# Minibinder design against the carrier domain of ATEG_07659

The target was the carrier domain of the highly reducing polyketide synthase ATEG_07659 from Aspergillus terreus. Such domains hold the growing polyketide during its assembly.

Target sequence: AAARCVGDAIATKLADIFMVPVDDIDLSKPPSAYGVDSLVAVELRNMLVLQAACDVSIFSILQSASLAALALDVVAKS

Starting binder, 76 residues: MSIKDKILEAFEELKEELGDDFDVVIEEEDNAVALLVNDEEKNNGFILVKLDGDKLEFEATSEFPELARKVIEKVQ

Predicted structure:
Amino acid sequence: AAARCVGDAIATKLADIFMVPVDDIDLSKPPSAYGVDSLVAVELRNMLVLQAACDVSIFSILQSASLAALALDVVAKS
Amino acid sequence: MSIKDKILEAFEELKEELGDDFDVVIEEEDNAVALLVNDEEKNNGFILVKLDGDKLEFEATSEFPELARKVIEKVQ
Repeated sequence: AAARCVGDAIATKLADIFMVPVDDIDLSKPPSAYGVDSLVAVELRNMLVLQAACDVSIFSILQSASLAALALDVVAKS
Repeated sequence: MSIKDKILEAFEELKEELGDDFDVVIEEEDNAVALLVNDEEKNNGFILVKLDGDKLEFEATSEFPELARKVIEKVQ
């Protein structure tokens, strides 16, 4: 439940950044599949710190195997 | 002192200089380091340095080109 909530927040943020429908964001895909680079990773990291109280690094974001894996990592660190 | 250690030292000095006005975070992994300069709800800039053996790859936002130059000068 917590991981699903975090996954939804990540998908919503990416949809806003790339100006696509949230339904187009597949959590089984890695961040790189959507063009996540250093700048986007910083934006995601800052959202996660503020909204999930999670101190996740931009390196963890960039290296995540999937957005779902990132969500699980955030829940574990929050 | 390794090149990575020199970069981290420069980042710590920048963090001391900027910390009164910004939330400054230093991130590190085996082959990369990052300095993030944040204004609470939005990112104001970053410097990312990737290390590939003896090679340094720099990435920085346009808001901090002068700071990126200072880091490069300190390690070269």

The site comprised the target's helical residues S38, L39, V42, E43, R45, N46, I58, F59 and Q63, along with loop residues D55, V56 and S57. The binder faced it mainly with a beta sheet. All structures and binding outcomes here were computed; none came from experiment.

Each trial mutated the working design, meaning the best binder so far, and was compared with it. Mutated positions always refer to the binder.

## Trial 1: Positions 27, 29 and 38

With E to Y at position 27, E to G at 29 and N to D at 38, predicted binding worsened sharply. On the first strand, binder E27 had formed a salt bridge with target R45 and a hydrogen bond to the target's I58 backbone. Binder E29 and N38 had hydrogen-bonded to target Q63 and N46, respectively. The variant could not be placed reliably, perhaps because so much polar anchoring changed at once.

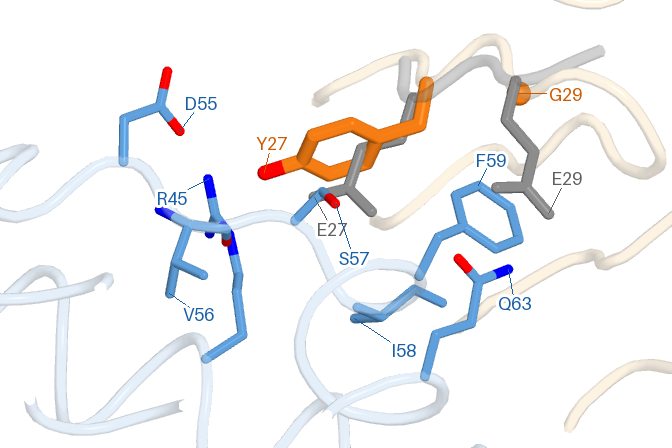
E to Y at 27 and E to G at 29, overlaid on the earlier pose near target R45, F59 and Q63, with old side chains gray, new ones orange and target residues blue. These views use one predicted model apiece and draw its polar contacts as dashes; the text follows the consensus of the predictions, so the two can differ.

## Trial 2: Positions 27 and 29

The mutations E to Y at position 27 and E to R at 29 severely compromised predicted affinity. No dependable complex emerged, even with binder N38 intact. Tyrosine cannot form the salt bridge to target R45, and arginine reverses the charge beside target F59 and Q63; either could have been responsible.

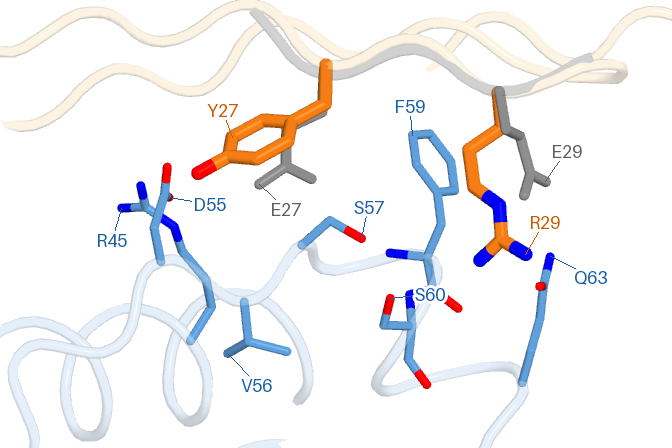
E to Y at 27 and E to R at 29, overlaid on the earlier pose near target R45, F59 and Q63.

## Trial 3: Positions 29, 32 and 36

E to S at position 29, A to M at 32 and L to I at 36 produced looser modelled binding than the working design. Binder E29 and A32 had rested against target F59, and binder L36 against target V42, R45 and I58. The new pose was uncertain. Serine may have been too short, methionine too bulky or isoleucine differently branched in a tight space.

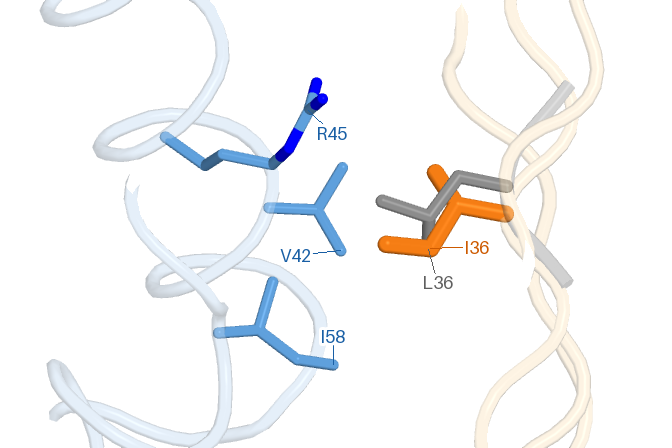
L to I at 36, with target V42, R45 and I58.

## Trial 4: Position 67

For predicted binding, L to D at position 67 was beneficial. Neither residue, on the binder's second helix, made lasting contact with the target, so the interface offered no explanation. The mutation was carried forward.

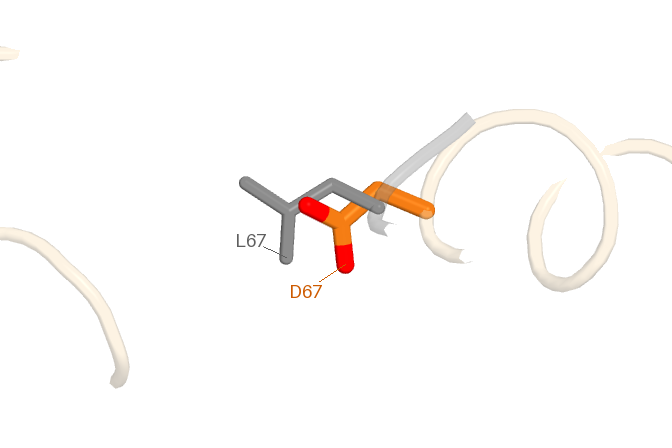
L to D at 67, with no target residue close enough to draw.

## Trial 5: Positions 3, 27 and 48

The variant with I to M at position 3, E to Q at 27 and L to I at 48 was expected to bind more strongly than the working design. Binder Q27 gave up the salt bridge to target R45 but hydrogen-bonded to target D55 and the backbone of V56 and I58. An amide both donates and accepts hydrogen bonds, which plausibly suited this loop.

On the third strand, binder I48 touched target I58 as well as F59, where leucine had reached only F59. Binder A34 also gained contact with target I58, while binder M3 stayed off the interface. All three mutations were kept, with the credit unresolved.

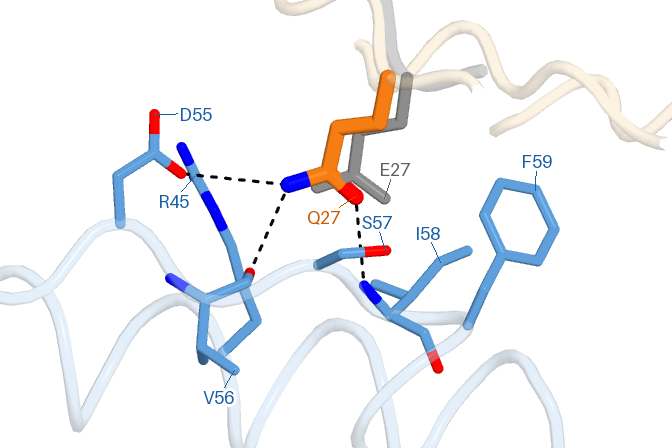
E to Q at 27, with target R45 and the stretch from D55 to F59.

## Trial 6: Positions 34 and 46

With A to G at position 34 and F to Y at 46, computed binding fell steeply, and no convincing pose remained. Binder A34 had lain against target I58 and F59, and binder F46 against target S38 and L39. Glycine removes a packing methyl group and tends to destabilize strands, while tyrosine adds a hydroxyl that may have lacked a partner.

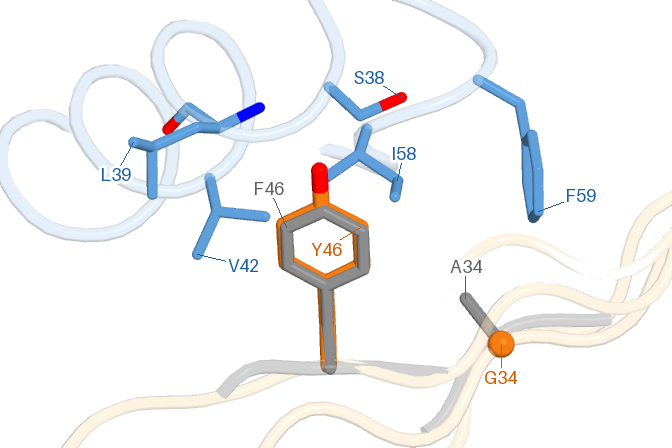
F to Y at 46 and A to G at 34, overlaid on the earlier pose near target S38, L39, I58 and F59.

## Trial 7: Positions 27 and 59

Mutating Q to T at position 27 and E to K at 59 greatly reduced predicted affinity, leaving the binder's placement unresolved. Threonine may have been too short to reproduce binder Q27's hydrogen bonds to the target loop. On the fourth strand, lysine could not accept a hydrogen bond from target S38 as binder E59 could.

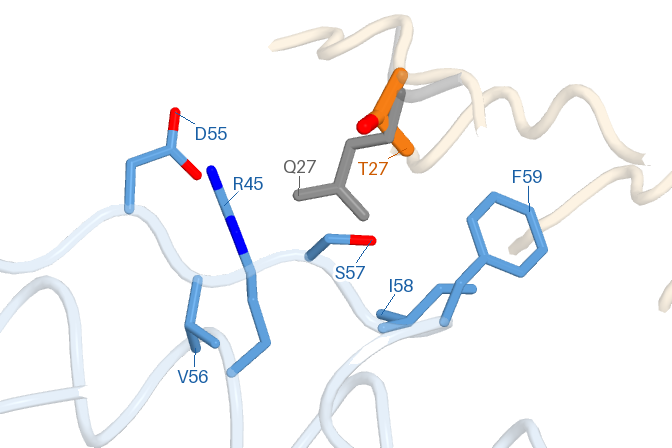
Q to T at 27, overlaid on the earlier pose near target D55, V56, S57 and I58.

## Trial 8: Positions 36 and 43

L to F at position 36 and N to H at 43 gave much looser modelled binding than the working design. Binder L36 had contacted target I58, and the binder's loop residue N43 had touched target V42. The larger rings may have crowded this surface, but without a trustworthy pose that remained conjecture.

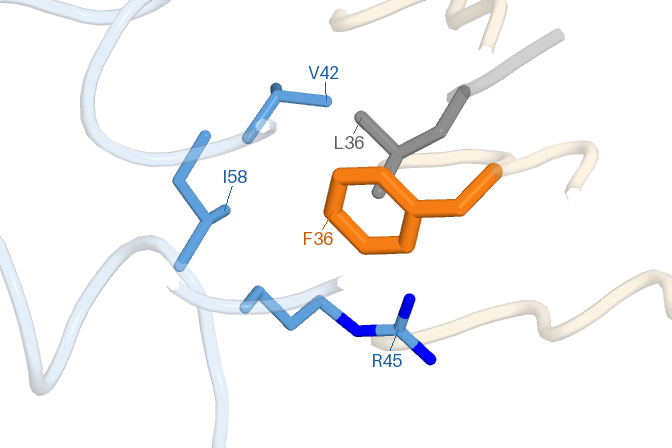
L to F at 36, with target V42, R45 and I58.

## Trial 9: Positions 29 and 41

For predicted binding, E to P at position 29 with E to Q at 41 was very harmful, and no reliable complex formed. Proline lacks the carboxylate that bonded to target Q63 and can distort a strand. Binder E41 had touched target L50 and bonded through its backbone to target N46. Glutamine could in principle do both, making proline the likelier cause.

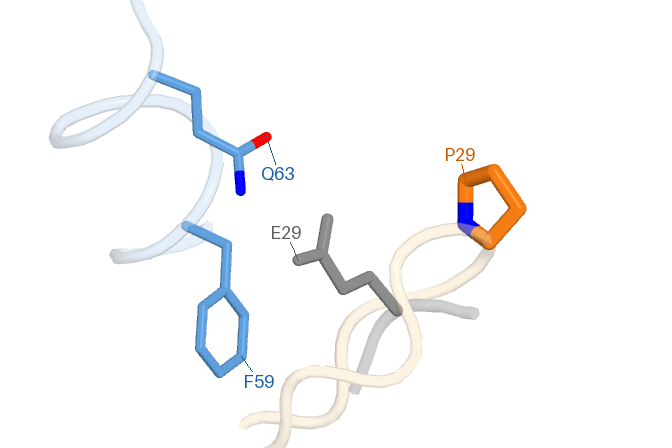
E to P at 29, overlaid on the earlier pose near target F59 and Q63.

## Trial 10: Position 46

The variant with F to D at position 46 was expected to bind far more weakly than the working design. The ring had covered target S38 and L39, and with aspartate the binder found no well-defined pose. This lone mutation suggested that the patch needed nonpolar cover and disfavored a short, charged side chain.

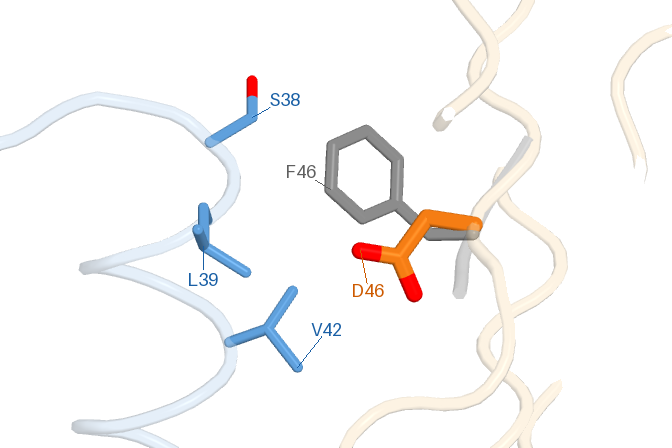
F to D at 46, overlaid on the earlier pose near target S38, L39 and V42.

## Trial 11: Positions 38 and 59

With N to H at position 38 and E to S at 59, predicted binding deteriorated greatly. Binder N38 had hydrogen-bonded to target N46, and binder E59 to target S38. Both replacements can form hydrogen bonds, but their shape and reach differ, which may explain why no credible pose survived.

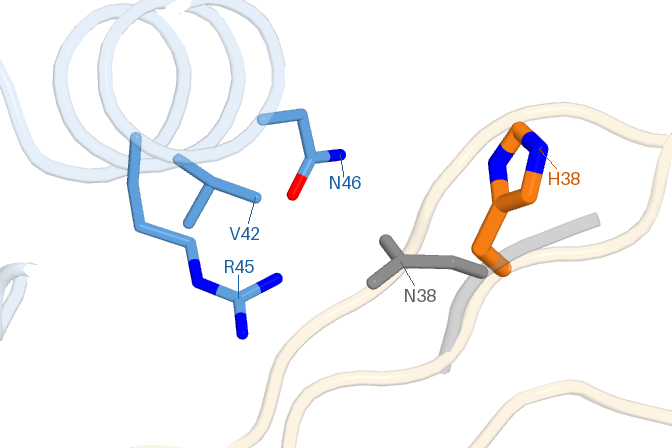
N to H at 38, overlaid on the earlier pose near target V42, R45 and N46.

## Trial 12: Positions 27, 33 and 38

The mutations Q to D at position 27, V to F at 33 and N to E at 38 cut predicted affinity drastically. Binder D27 kept the hydrogen bond to the target's I58 backbone and touched target F59, but lost the bonds to target D55 and V56. That fitted a carboxylate's inability to donate. Binder F33, like the valine, only grazed target F59.

Binder E38 no longer engaged target N46, and binder E29, E41 and N43 also lost contacts. New ones from binder N44 to target V42 and N46 apparently did not compensate.

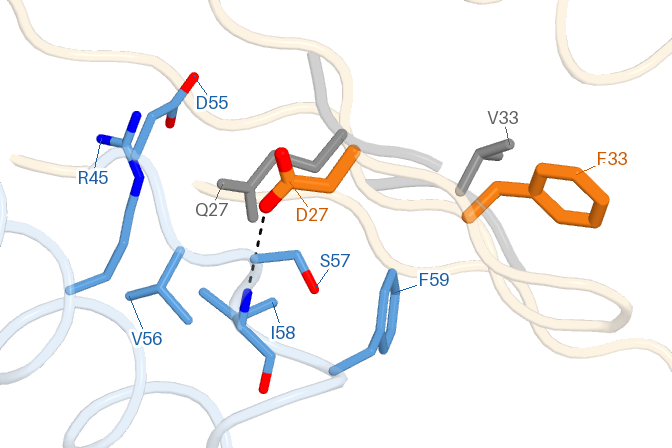
Q to D at 27 and V to F at 33, with target R45 and D55 through F59.

## Trial 13: Positions 6 and 29

K to R at position 6 and E to D at 29 produced tighter modelled binding than the working design. Binder D29 preserved both the packing against target F59 and the hydrogen bond to target Q63, and binder F46 gained contact with target V42. The shorter acid may have held the same interactions with less flexibility, though a contribution from binder R6, off the interface, could not be excluded. Both mutations were retained.

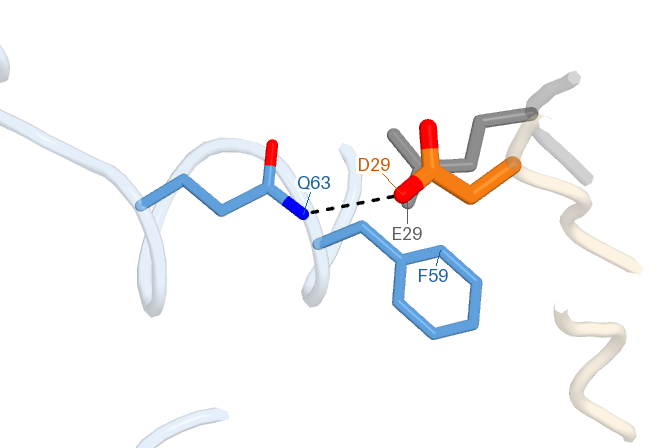
E to D at 29, with target F59 and Q63.

## Trial 14: Position 45

For computed binding, G to S at position 45 was detrimental. Neither residue steadily touched the target, so contacts did not explain the loss. Glycine may have allowed a backbone shape that helped position neighboring F46 on the binder's third strand.

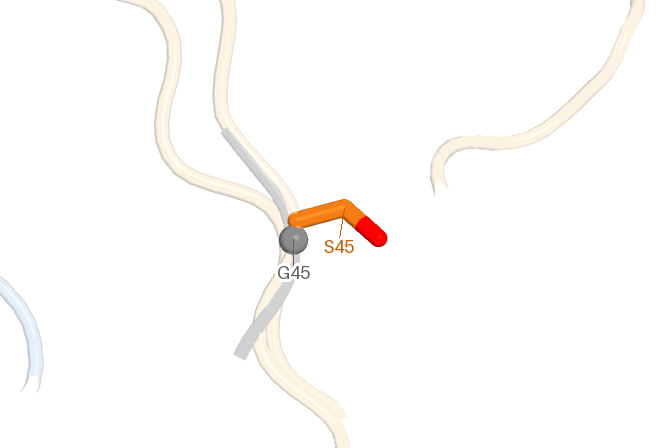
G to S at 45, with no target residue within drawing range.

## Trial 15: Positions 46 and 65

The variant with F to L at position 46 and P to R at 65 was predicted to bind more strongly than the working design. Binder L46 covered target S38, L39 and V42, as the ring had. Binder L36 now reached target V42, and binder T61 met target L39, suggesting that a smaller hydrophobe let the sheet settle closer. Binder R65, on the second helix, made no persistent target contact but may have acted indirectly. Both mutations joined the working design.

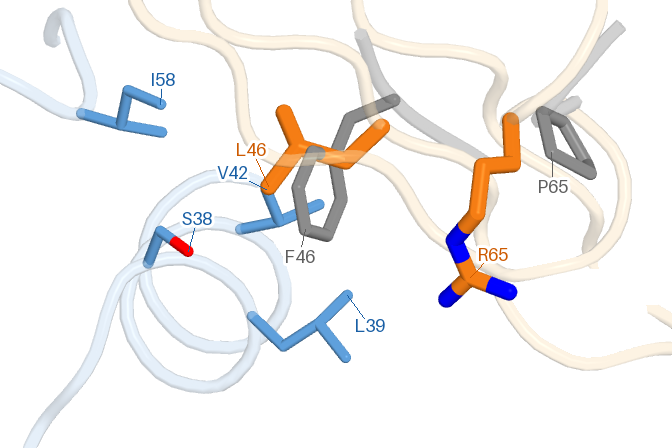
F to L at 46 and P to R at 65, with target S38, L39, V42 and I58.

## Trial 16: Positions 38 and 42

With N to Q at position 38 and K to G at 42, predicted binding worsened. The longer binder Q38 merely brushed target N46, whose hydrogen bond passed to binder N44, and binder L46 lost contact with target L39. Position 42 had no steady target contact either way, though glycine could have loosened that loop.

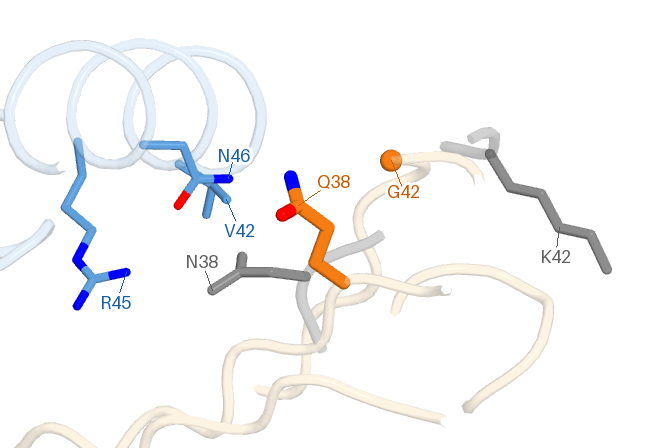
N to Q at 38 and K to G at 42, with target V42, R45 and N46.

## Trial 17: Positions 22, 35 and 38

The mutations F to L at position 22, L to I at 35 and N to Q at 38 left predicted affinity about the same, and were not kept. Positions 22 and 35 lay off the interface. Binder N44 again replaced residue 38 in bonding to target N46, while binder A34 lost contact with target I58. Glutamine was thus tolerable here, hinting that the previous loss involved the glycine at 42, unless the other mutations here masked a cost.

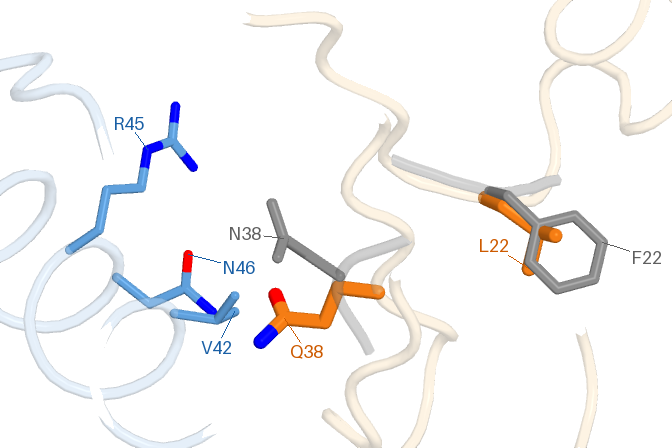
N to Q at 38 and F to L at 22, with target V42, R45 and N46.

## Trial 18: Positions 29 and 46

D to W at position 29 and L to F at 46 yielded far looser modelled binding than the working design, with no secure pose. Earlier designs had accommodated phenylalanine against target S38, L39 and V42, so tryptophan was the stronger suspect. It put a bulky ring where a small acid had fitted beside target F59 and Q63.

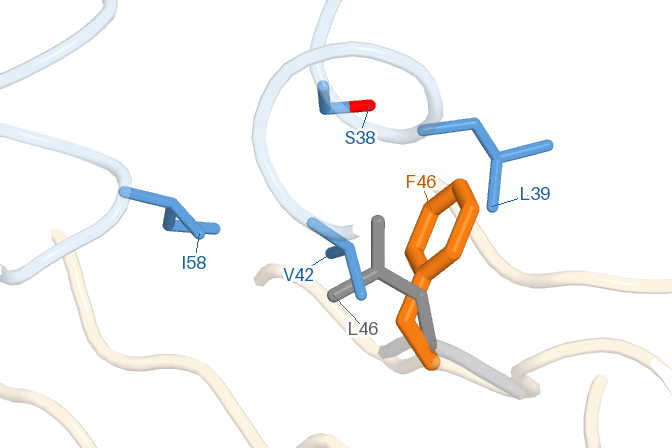
L to F at 46, overlaid on the earlier pose near target S38, L39, V42 and I58.

## Trial 19: Position 10

For predicted binding, A to G at position 10 was essentially inconsequential. This position on the first helix made no stable target contact before or after. Binder K42 came near the like-charged target K13, without evident net cost. The working design stayed as it was.

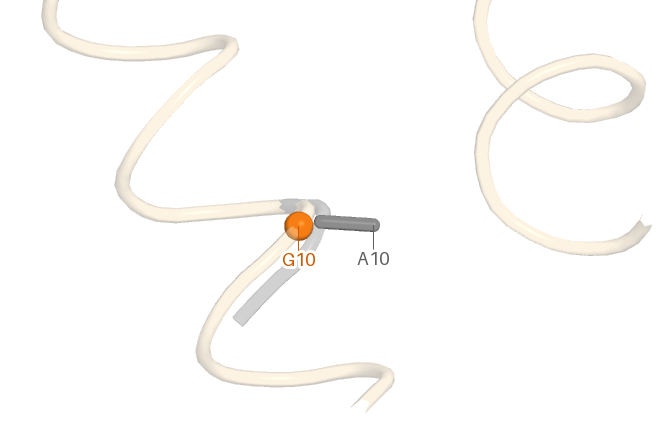
A to G at 10, with no target residue near enough to show.

## The final design and what the target wants

The best design came from trial 15 and accumulated the mutations of trials 4, 5, 13 and 15. It was predicted to bind far better than the start, with a confidently modelled interface.

Final binder sequence: MSMKDRILEAFEELKEELGDDFDVVIQEDDNAVALLVNDEEKNNGLIIVKLDGDKLEFEATSEFREDARKVIEKVQ

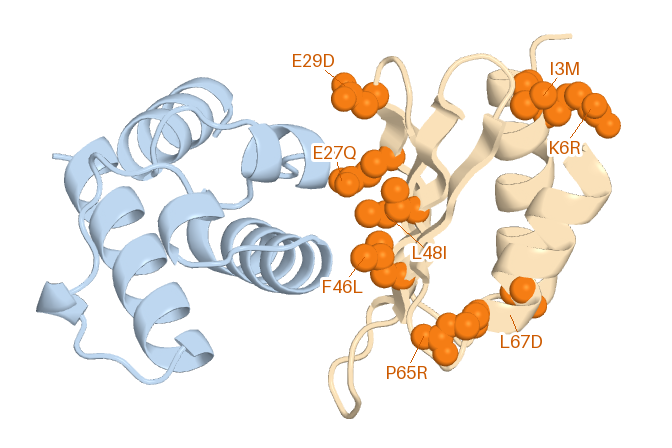
The whole final complex, with the target pale blue, the binder pale orange and side chains that differ from the start as orange spheres.

The predictions favored a sheet bearing compact nonpolar side chains. Binder A32, A34 and I48 cradled target F59, with the latter two also meeting target I58. Binder L36 spanned target V42 and I58, and binder L46 covered target S38, L39 and V42. Binder V25, N44 and T61 added packing against target R45, V42 and L39, respectively.

Around that core, the predictions favored polar groups of suitable reach: glutamine at binder position 27 for the backbone of target V56 and I58, an acid at 29 for target Q63, and glutamate at 59 for target S38. Asparagine at 38 paired with target N46, though glutamine could be tolerated there. The original salt bridge to target R45 was dispensable.

Away from the interface, the predictions preferred aspartate at 67 and glycine at 45. The clearest thing to avoid was an acid at 46. Variants with large rings at 27, 29 or 36, short side chains at 27, glycine at 34, or no acid at 29 or 59 also fared poorly in the models, although each carried other mutations that could share the blame.